How can a small protein grip a mostly helical surface where oily side chains lie among charged ones? Covering hydrocarbon releases ordered water, but burying a charge without a partner is costly. Our target, a bacterial Rrf2 family transcriptional regulator, poses this problem.

Target sequence: MSLMQIPRKIEYALRAMIYLADRPAGVARGTEIARHEQIPKYYLEKVIRDLMRRGLVQARRGPGGGYQLARAAAQITFRDIIEAVEGPITLNICTDGSSSCALQPTCRMYRVWEKGQRVLLEVFSDTSLSEIASTKIPGSPLTGDTARSESVGKQ

Starting minibinder, 68 residues: MSFEERIVLFFLEKLARRFAEAGFSRGEIEALADAIQERYAGIFSRSLPRRQRRRLRRRFRRFLRRLQ

Here is the predicted structure of the unmutated complex.
């Protein structure tokens, strides 16, 4: 599928969005984002196009131009980002299933799954980009996990 | 911790709290978390090495014990 040819599409979208959210100037060129976040340039272009189409990123014209968030990071949800690059979230586990699906309505695990999917969607819908960005800041590659983990080698 | 590991752990912990509030048992929360990671690989990237997945699982189980 052409939309799935980007192997880390959601990850790249999150890295790009977090980078834009953390910039003091609020604007960055595509080449800067690609270099800093180590995203292949042509993948980044596709991801940004999707983000712009959904009103999450906008272009700033002119010699100092680039990309910026179209809305405040607190007003952008994880669900917004996922749906921009992947389309609507499918929560139905058995939509492709025949009668042989292990998750039947009378099964105890089916009820656990159905309720669990509702909780999942709620979490995705009420988790903001600003909240996601704060997980990166405490664990910065330069000072957090890098200092504890990379000095020993394996993580 | 890698960027992917931090994002996965962040969401798993947030989900676990919400699942606990909804009355799910620890075992049910573990099963849901495993299935969510498997099913929504495109959201969390399935490129994580097996070793890192085991580390995440251990950290998550420790978190669940503290959460009660």
């Amino acid at each position: 599928m052409s939309l799935m040819q980007i192997p880390r599409k959601i990850e790249y979208a999150l890295r790009a969005m977090i980078y834009l959210a953390d910039r003091p100037a609020g604007v960055a060129r595509g080449t800067e984002i690609a270099r800093h976040e180590q995203i292949p340039k042509y993948y980044l272009e596709k991801v940004i196009r999707d983000l712009m189409r959904r009103g999450l990123v906008q272009a700033r014209r002119g010699p100092g131009g680039g990309y910026q968030l179209a809305r405040a990071a607190a007003q952008i949800t994880f669900r917004d980002i996922i749906e921009a690059v992947e389309g609507p979230i499918t929560l139905n586990i058995c939509t492709d299933g025949s009668s042989s699906c292990a998750l039947q309505p009378t099964c105890r695990m089916y009820r656990v799954w159905e309720k669990g999917q509702r909780v999942l969607l709620e979490v995705f819908s009420d988790t903001s980009l600003s909240e996601i960005a704060s997980t990166k800041i405490p664990g910065s590659p330069l000072t957090g996990d890098t200092a504890r983990s990379e000095s020993v080698g394996k993580q | 911790m890698s960027f992917e590991e931090r994002i996965v752990l962040f969401f798993l912990e947030k989900l676990a709290r919400r699942f606990a509030e909804a009355g799910f048992s620890r075992g049910e929360i573990e099963a849901l978390a495993d299935a969510i990671q498997e099913r929504y690989a495109g959201i969390f990237s399935r490129s994580l090495p097996r070793r890192q997945r085991r580390r995440l699982r251990r950290r998550f189980r420790r978190f669940l014990r503290r959460l009660q």

All structures and binding outcomes here are computer predictions, not measurements. Each variant mutates the binder and is compared with the baseline, the best design so far. Mutations come in threes and share one verdict.

## Variant 1

Q: What do Arg18Lys, Phe19Met and Phe24Leu do to the starting design?

A: The predicted effect is negative. On helix 1, position 18 moves its salt bridge from target Asp126 to Glu122. Met19 loses target Gly116, Leu24 in the following loop loses target Val112, and the binder shifts. Reduced coverage of this target helix may be the cost.

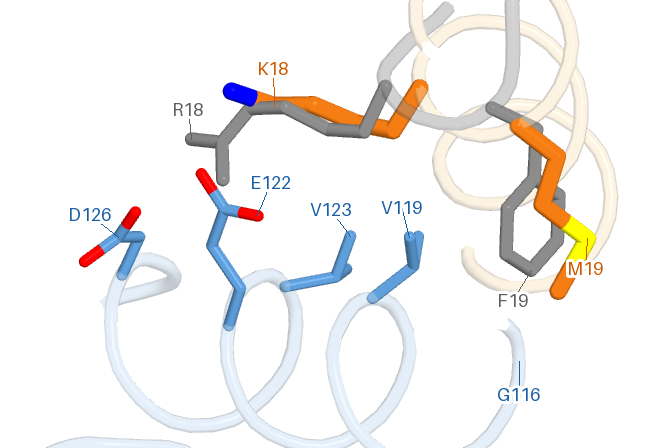
Arg18Lys and Phe19Met near target Gly116, Val119, Glu122 and Asp126, with old side chains gray, new ones orange and target residues blue. Each close-up shows one of several predicted models, with close polar atoms joined by dashes; the text follows the consensus of the predictions, so the two can differ.

## Variant 2

Q: How about Arg6Ser, Arg18Thr and Ile43Phe?

A: They are computed to be unfavorable. Ser6 gives up a glancing contact with target Thr135, and neutral Thr18 forfeits the salt bridge to target Asp126. On helix 2, Phe43 meets the same partners as isoleucine, so its bulk seems to offer little compensation.

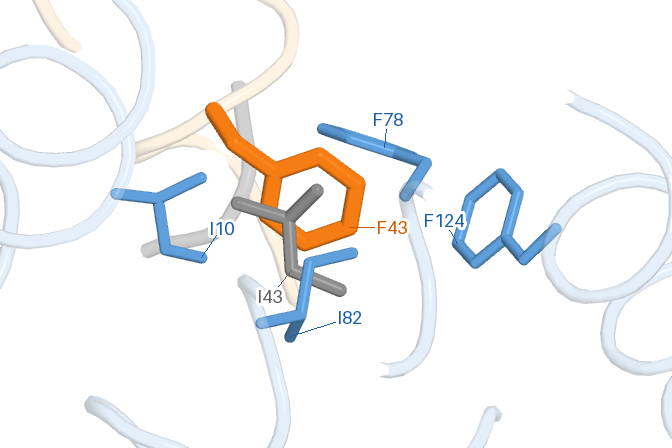
Ile43Phe among target Ile10, Phe78, Ile82 and Phe124.

## Variant 3

Q: What follows from Phe24Tyr, Arg39Pro and Phe44Tyr?

A: The predicted effect is strongly negative. Tyr24 hydrogen-bonds to the target backbone, but Pro39 leaves target Ile93, Tyr44 leaves target Phe124, and the binder moves. Proline lacks a backbone amide hydrogen and may distort helix 2 here.

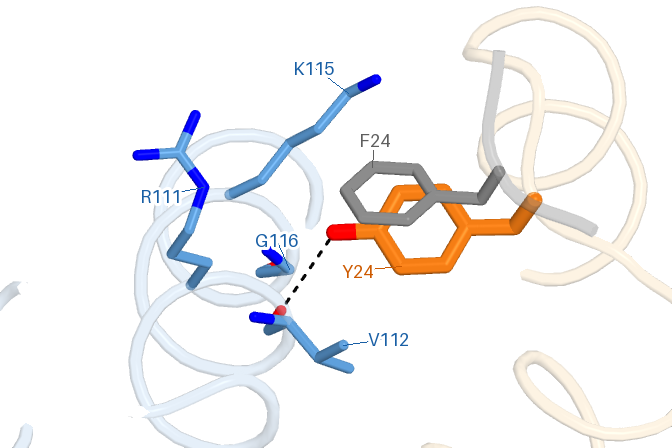
Phe24Tyr beside target Val112, Lys115 and Gly116.

## Variant 4

Q: Suppose helix 2 takes Ala31Phe, Ala35His and Ala41Phe?

A: This is computed to be favorable and becomes the baseline. Two previously idle positions reach the target: Phe31 meets its Met109 and Trp113, and Phe41 its Phe78 and Phe124. His35 stays against target Trp113. The binder resettles, and the added nonpolar burial plausibly explains the gain.

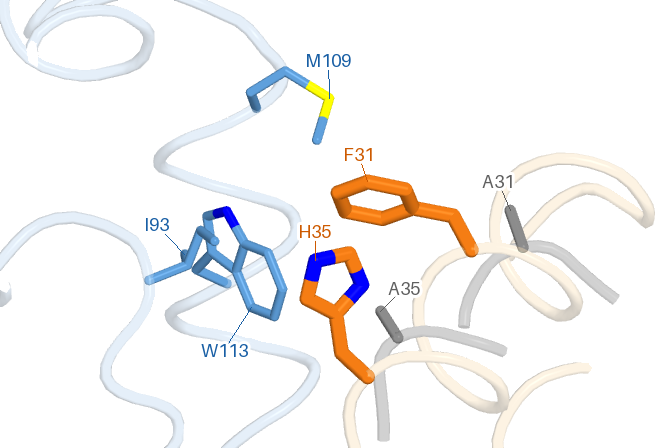
Ala35His and Ala31Phe near target Ile93, Met109 and Trp113.

## Variant 5

Q: Where do Phe19Pro, Glu28Gln and Leu32Tyr lead?

A: The predicted effect is severely negative. In the baseline, these positions cover target Val112, Trp113, Gly116 and Val119 and form a salt bridge to target Arg108. The variant cannot be placed reliably, leaving no new contacts to interpret. Proline within helix 1 is one suspect.

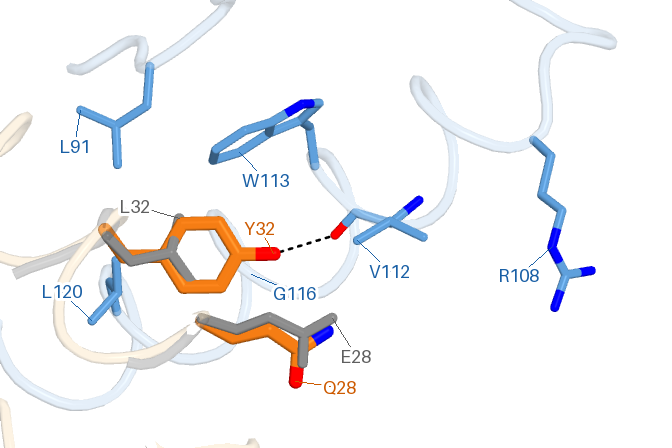
Leu32Tyr and Glu28Gln with target Arg108, Val112 and Trp113.

## Variant 6

Q: What would you expect from Phe24Leu, Ile43Pro and Ser47Gln?

A: The predicted effect is positive, and all three carry forward. Ser47 only grazes target Arg8, whereas the longer glutamine hydrogen-bonds to target Arg8 and Glu11. An amide both donates and accepts, which suits these mixed charges. That may outweigh Leu24 losing target Val112 and Pro43 losing target Pro7.

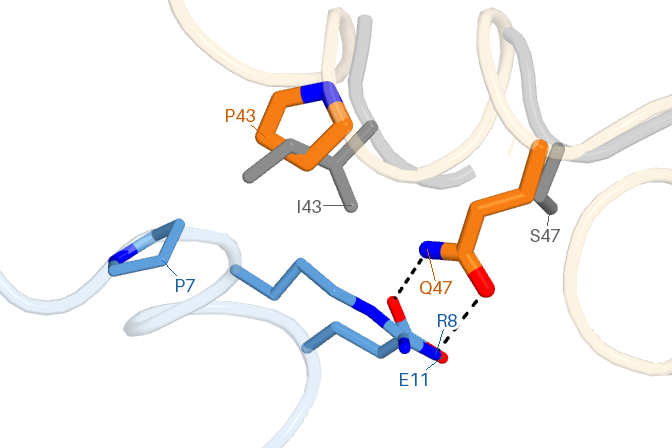
Ile43Pro and Ser47Gln beside target Pro7, Arg8 and Glu11.

## Variant 7

Q: How do Glu4Arg, Arg18Lys and Phe41Asp fare?

A: They are computed to be highly unfavorable. Arg4 turns a repulsion from target Glu11 into a salt bridge, but gives up the bridge to target Arg15. Lys18 loses target Asp126. Asp41 abandons target Phe78 and Phe124, whose rings are probably poor company for a carboxylate.

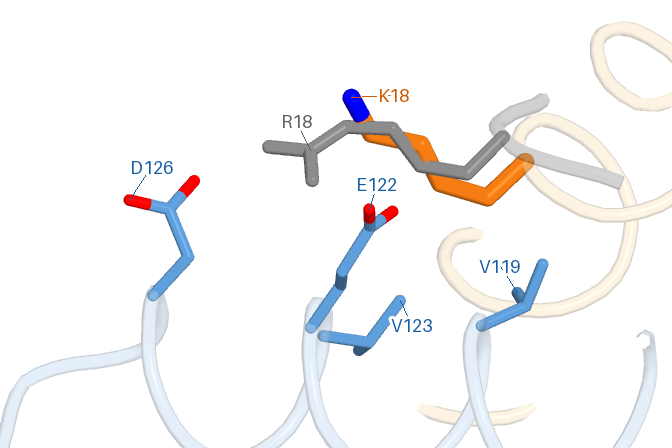
Arg18Lys near target Glu122, Val123 and Asp126.

## Variant 8

Q: And Phe3Asp, His35Tyr and Phe41Met?

A: Here the predicted effect is negative. Near the start of helix 1, Asp3 exchanges target Leu14 and Ile18 for Lys136. Tyr35 adds a hydrogen bond to the backbone of target Leu91. Met41 makes no lasting contact, suggesting that oiliness alone is insufficient there.

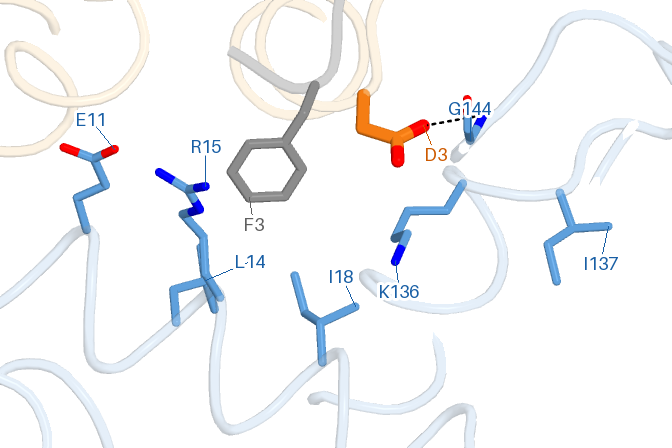
Phe3Asp with target Leu14, Ile18 and Lys136.

## Variant 9

Q: Do Phe3Leu, Arg18Tyr and Phe44Tyr help or hurt?

A: The set is computed to be unfavorable. Leu3 also leaves target Leu14 and Ile18. Tyr18 spreads along the target helix but replaces the salt bridge to target Asp126 with a hydrogen bond, and Tyr44 slides from target Ile10 toward Leu14. The new packing apparently fails to repay the losses.

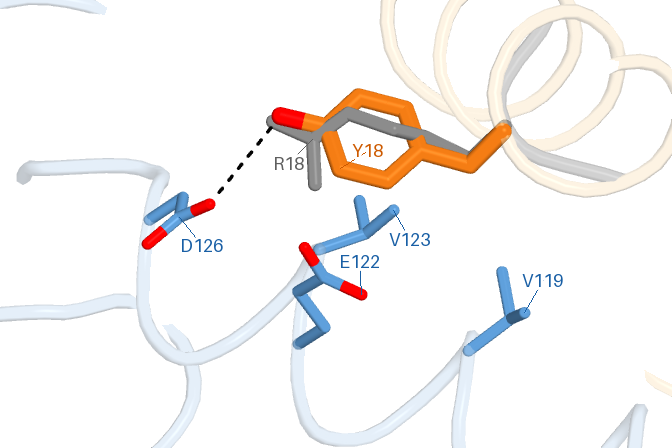
Arg18Tyr alongside target Val119, Glu122, Val123 and Asp126.

## Variant 10

Q: What happens with Phe11Ile, His35Trp and Ile36Met?

A: The predicted effect is large and negative. Phe11, on helix 1, nestles among target Phe78, Phe124, Thr127 and Ile132. Isoleucine retains only the first, probably underfilling the site. Trp35 finds no new partner, and Met36 trades target Leu91 for Gly116.

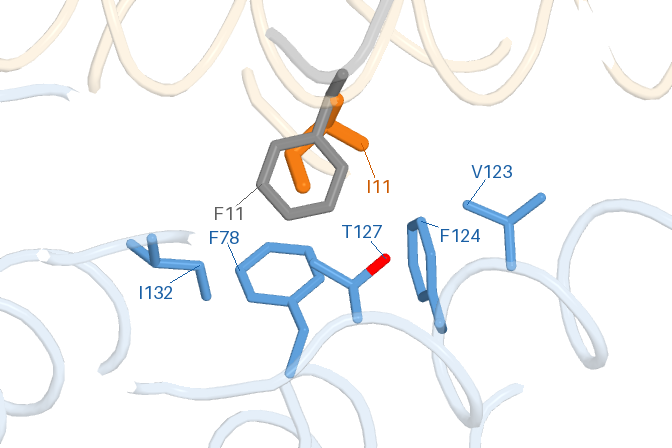
Phe11Ile among target Phe78, Phe124, Thr127 and Ile132.

## Variant 11

Q: What if Phe11Ile comes with Phe31Val and Phe41Gly?

A: This is computed to be unfavorable. Ile11 loses target Thr127 and Ile132, Val31 loses target Met109, and Gly41 has no side chain to offer. The binder shifts, and removing three rings presumably leaves less oily surface buried.

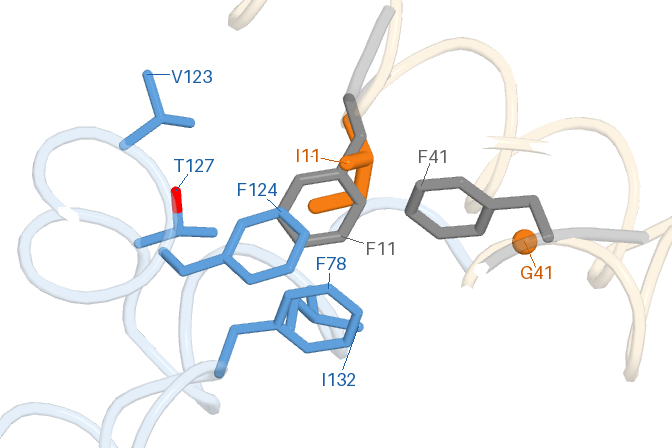
Phe11Ile and Phe41Gly near target Phe78, Phe124 and Ile132.

## Variant 12

Q: How does the baseline respond to Ile7Leu, His35Ile and Tyr40Phe?

A: The predicted effect is positive, giving a new baseline. Without its hydroxyl, position 40 loses a hydrogen bond to the backbone of target Thr90, yet adds target Leu120 and Phe124 to Ile82 and Ile89. Ile35 keeps target Trp113 but loses Leu91, while Leu7 only brushes the target. A less polar helix 2 may fit this hydrophobic surface better.

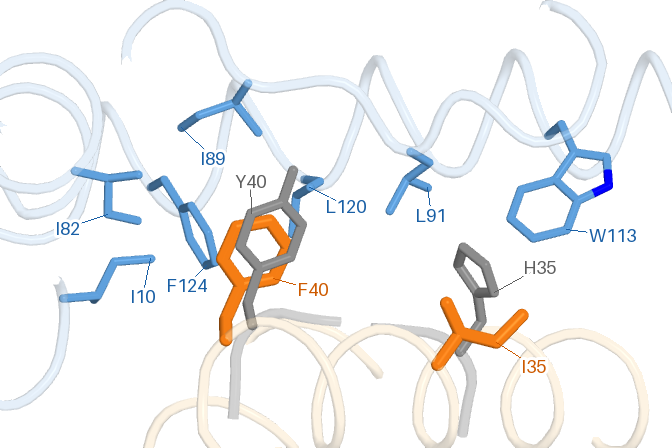
Tyr40Phe and His35Ile with target Ile82, Ile89, Trp113, Leu120 and Phe124.

## Variant 13

Q: What comes of Leu24Phe, Pro43Ile and Gln47Ser?

A: Restoring these starting residues is computed to be unfavorable. Phe24 has the same partners as leucine, and Ile43 moves from target Glu11 to Pro7 and Arg8. Ser47 drops the hydrogen bonds that glutamine now makes to target Glu11 and Arg15, a likely contributor.

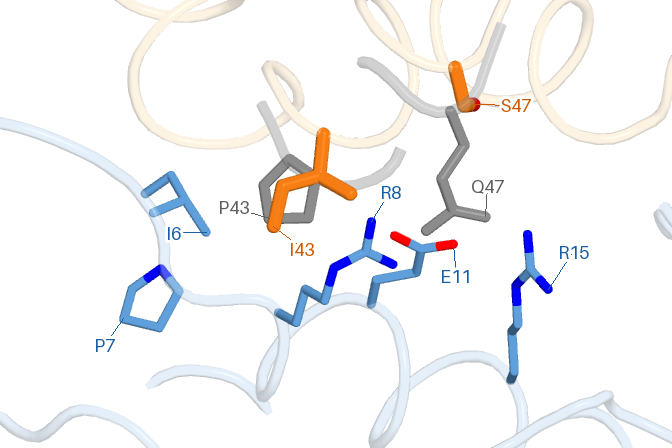
Pro43Ile and Gln47Ser near target Pro7, Arg8, Glu11 and Arg15.

## Variant 14

Q: What about Glu38Arg, Gln47Arg and Leu48Phe?

A: Their predicted effect is negative. Positions 38 and 48 have no stable target contact before or after. Arg47 forms a salt bridge with target Glu11 but brings positive charge close to target Arg15, a repulsion that may explain the result.

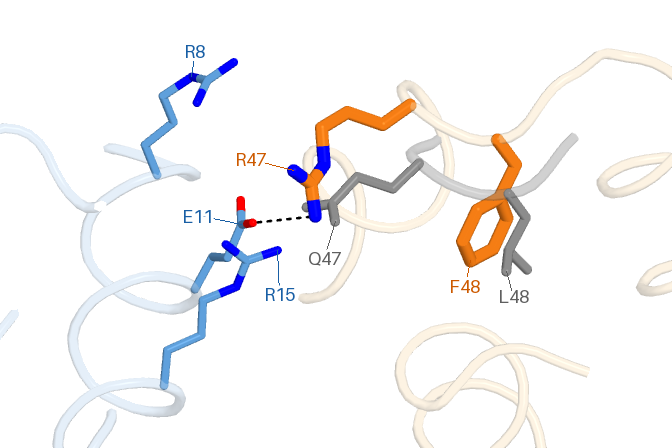
Gln47Arg and Leu48Phe with target Arg8, Glu11 and Arg15.

## Variant 15

Q: Which way do Phe3Tyr, Leu15Val and Leu32Ser go?

A: They are computed to be very unfavorable. Tyr3 adds target Thr135, but Val15 no longer reaches target Leu120, and Ser32 lets go of target Val112, Trp113 and Gly116. Shortening both leucines probably opens gaps beneath both helices.

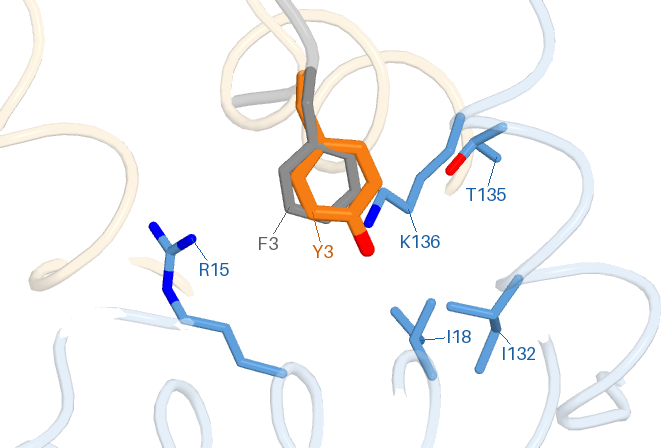
Phe3Tyr beside target Ile18, Thr135 and Lys136.

## Variant 16

Q: What is your guess for Phe31Ala, Phe40Tyr and Gln47Ser?

A: The predicted effect is negative. Tyr40 regains its bond to the backbone of target Thr90 but loses target Leu120. Ala31 releases target Met109 and Trp113, and Ser47 releases target Glu11 and Arg15. The recovered bond seems too little in exchange.

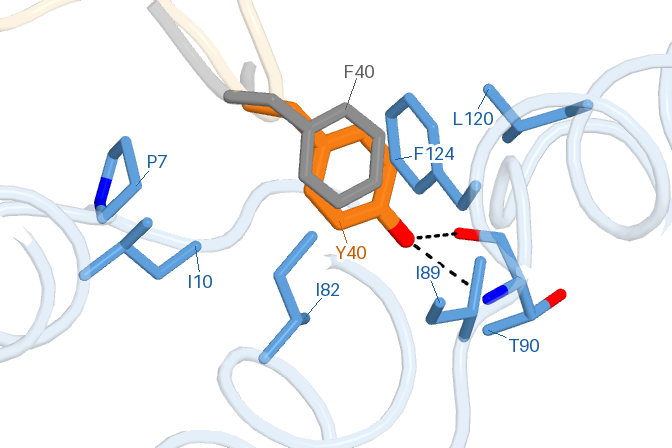
Phe40Tyr among target Ile82, Ile89, Thr90, Leu120 and Phe124.

## What this target wants

The best design is variant 12, which also carries the changes of variants 4 and 6, except that isoleucine replaces His35. Its predicted binding is far better than that of the starting design.

Final sequence: MSFEERLVLFFLEKLARRFAEAGLSRGEIEFLADIIQERFFGPFSRQLPRRQRRRLRRRFRRFLRRLQ

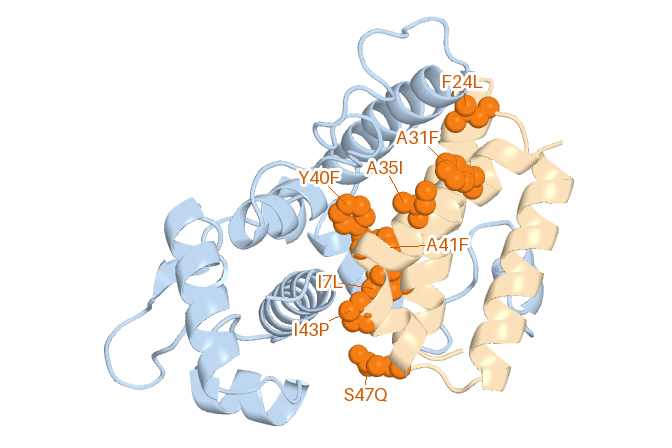
The final complex, with the target pale blue, the binder pale orange and side chains that differ from the start as orange spheres.

The predictions favor a well-filled hydrophobic center, although no mutation is tested alone. Binder Phe11 and Phe41 meet target Phe78 and Phe124, with binder Phe40 alongside. Binder Phe31, Leu32 and Ile35 gather around target Trp113, and binder Leu15 covers target Leu120 and Val123.

At the edges, they favor matched polar groups: binder Arg18 against target Glu122 and Asp126, and the neutral amide of binder Gln47 between target Glu11 and Arg15.

They disfavor shrinking the central side chains or placing charge at binder positions 41 and 47. Proline appears to depend on location: it accompanies a predicted gain at binder position 43, but large predicted losses at 19 and 39.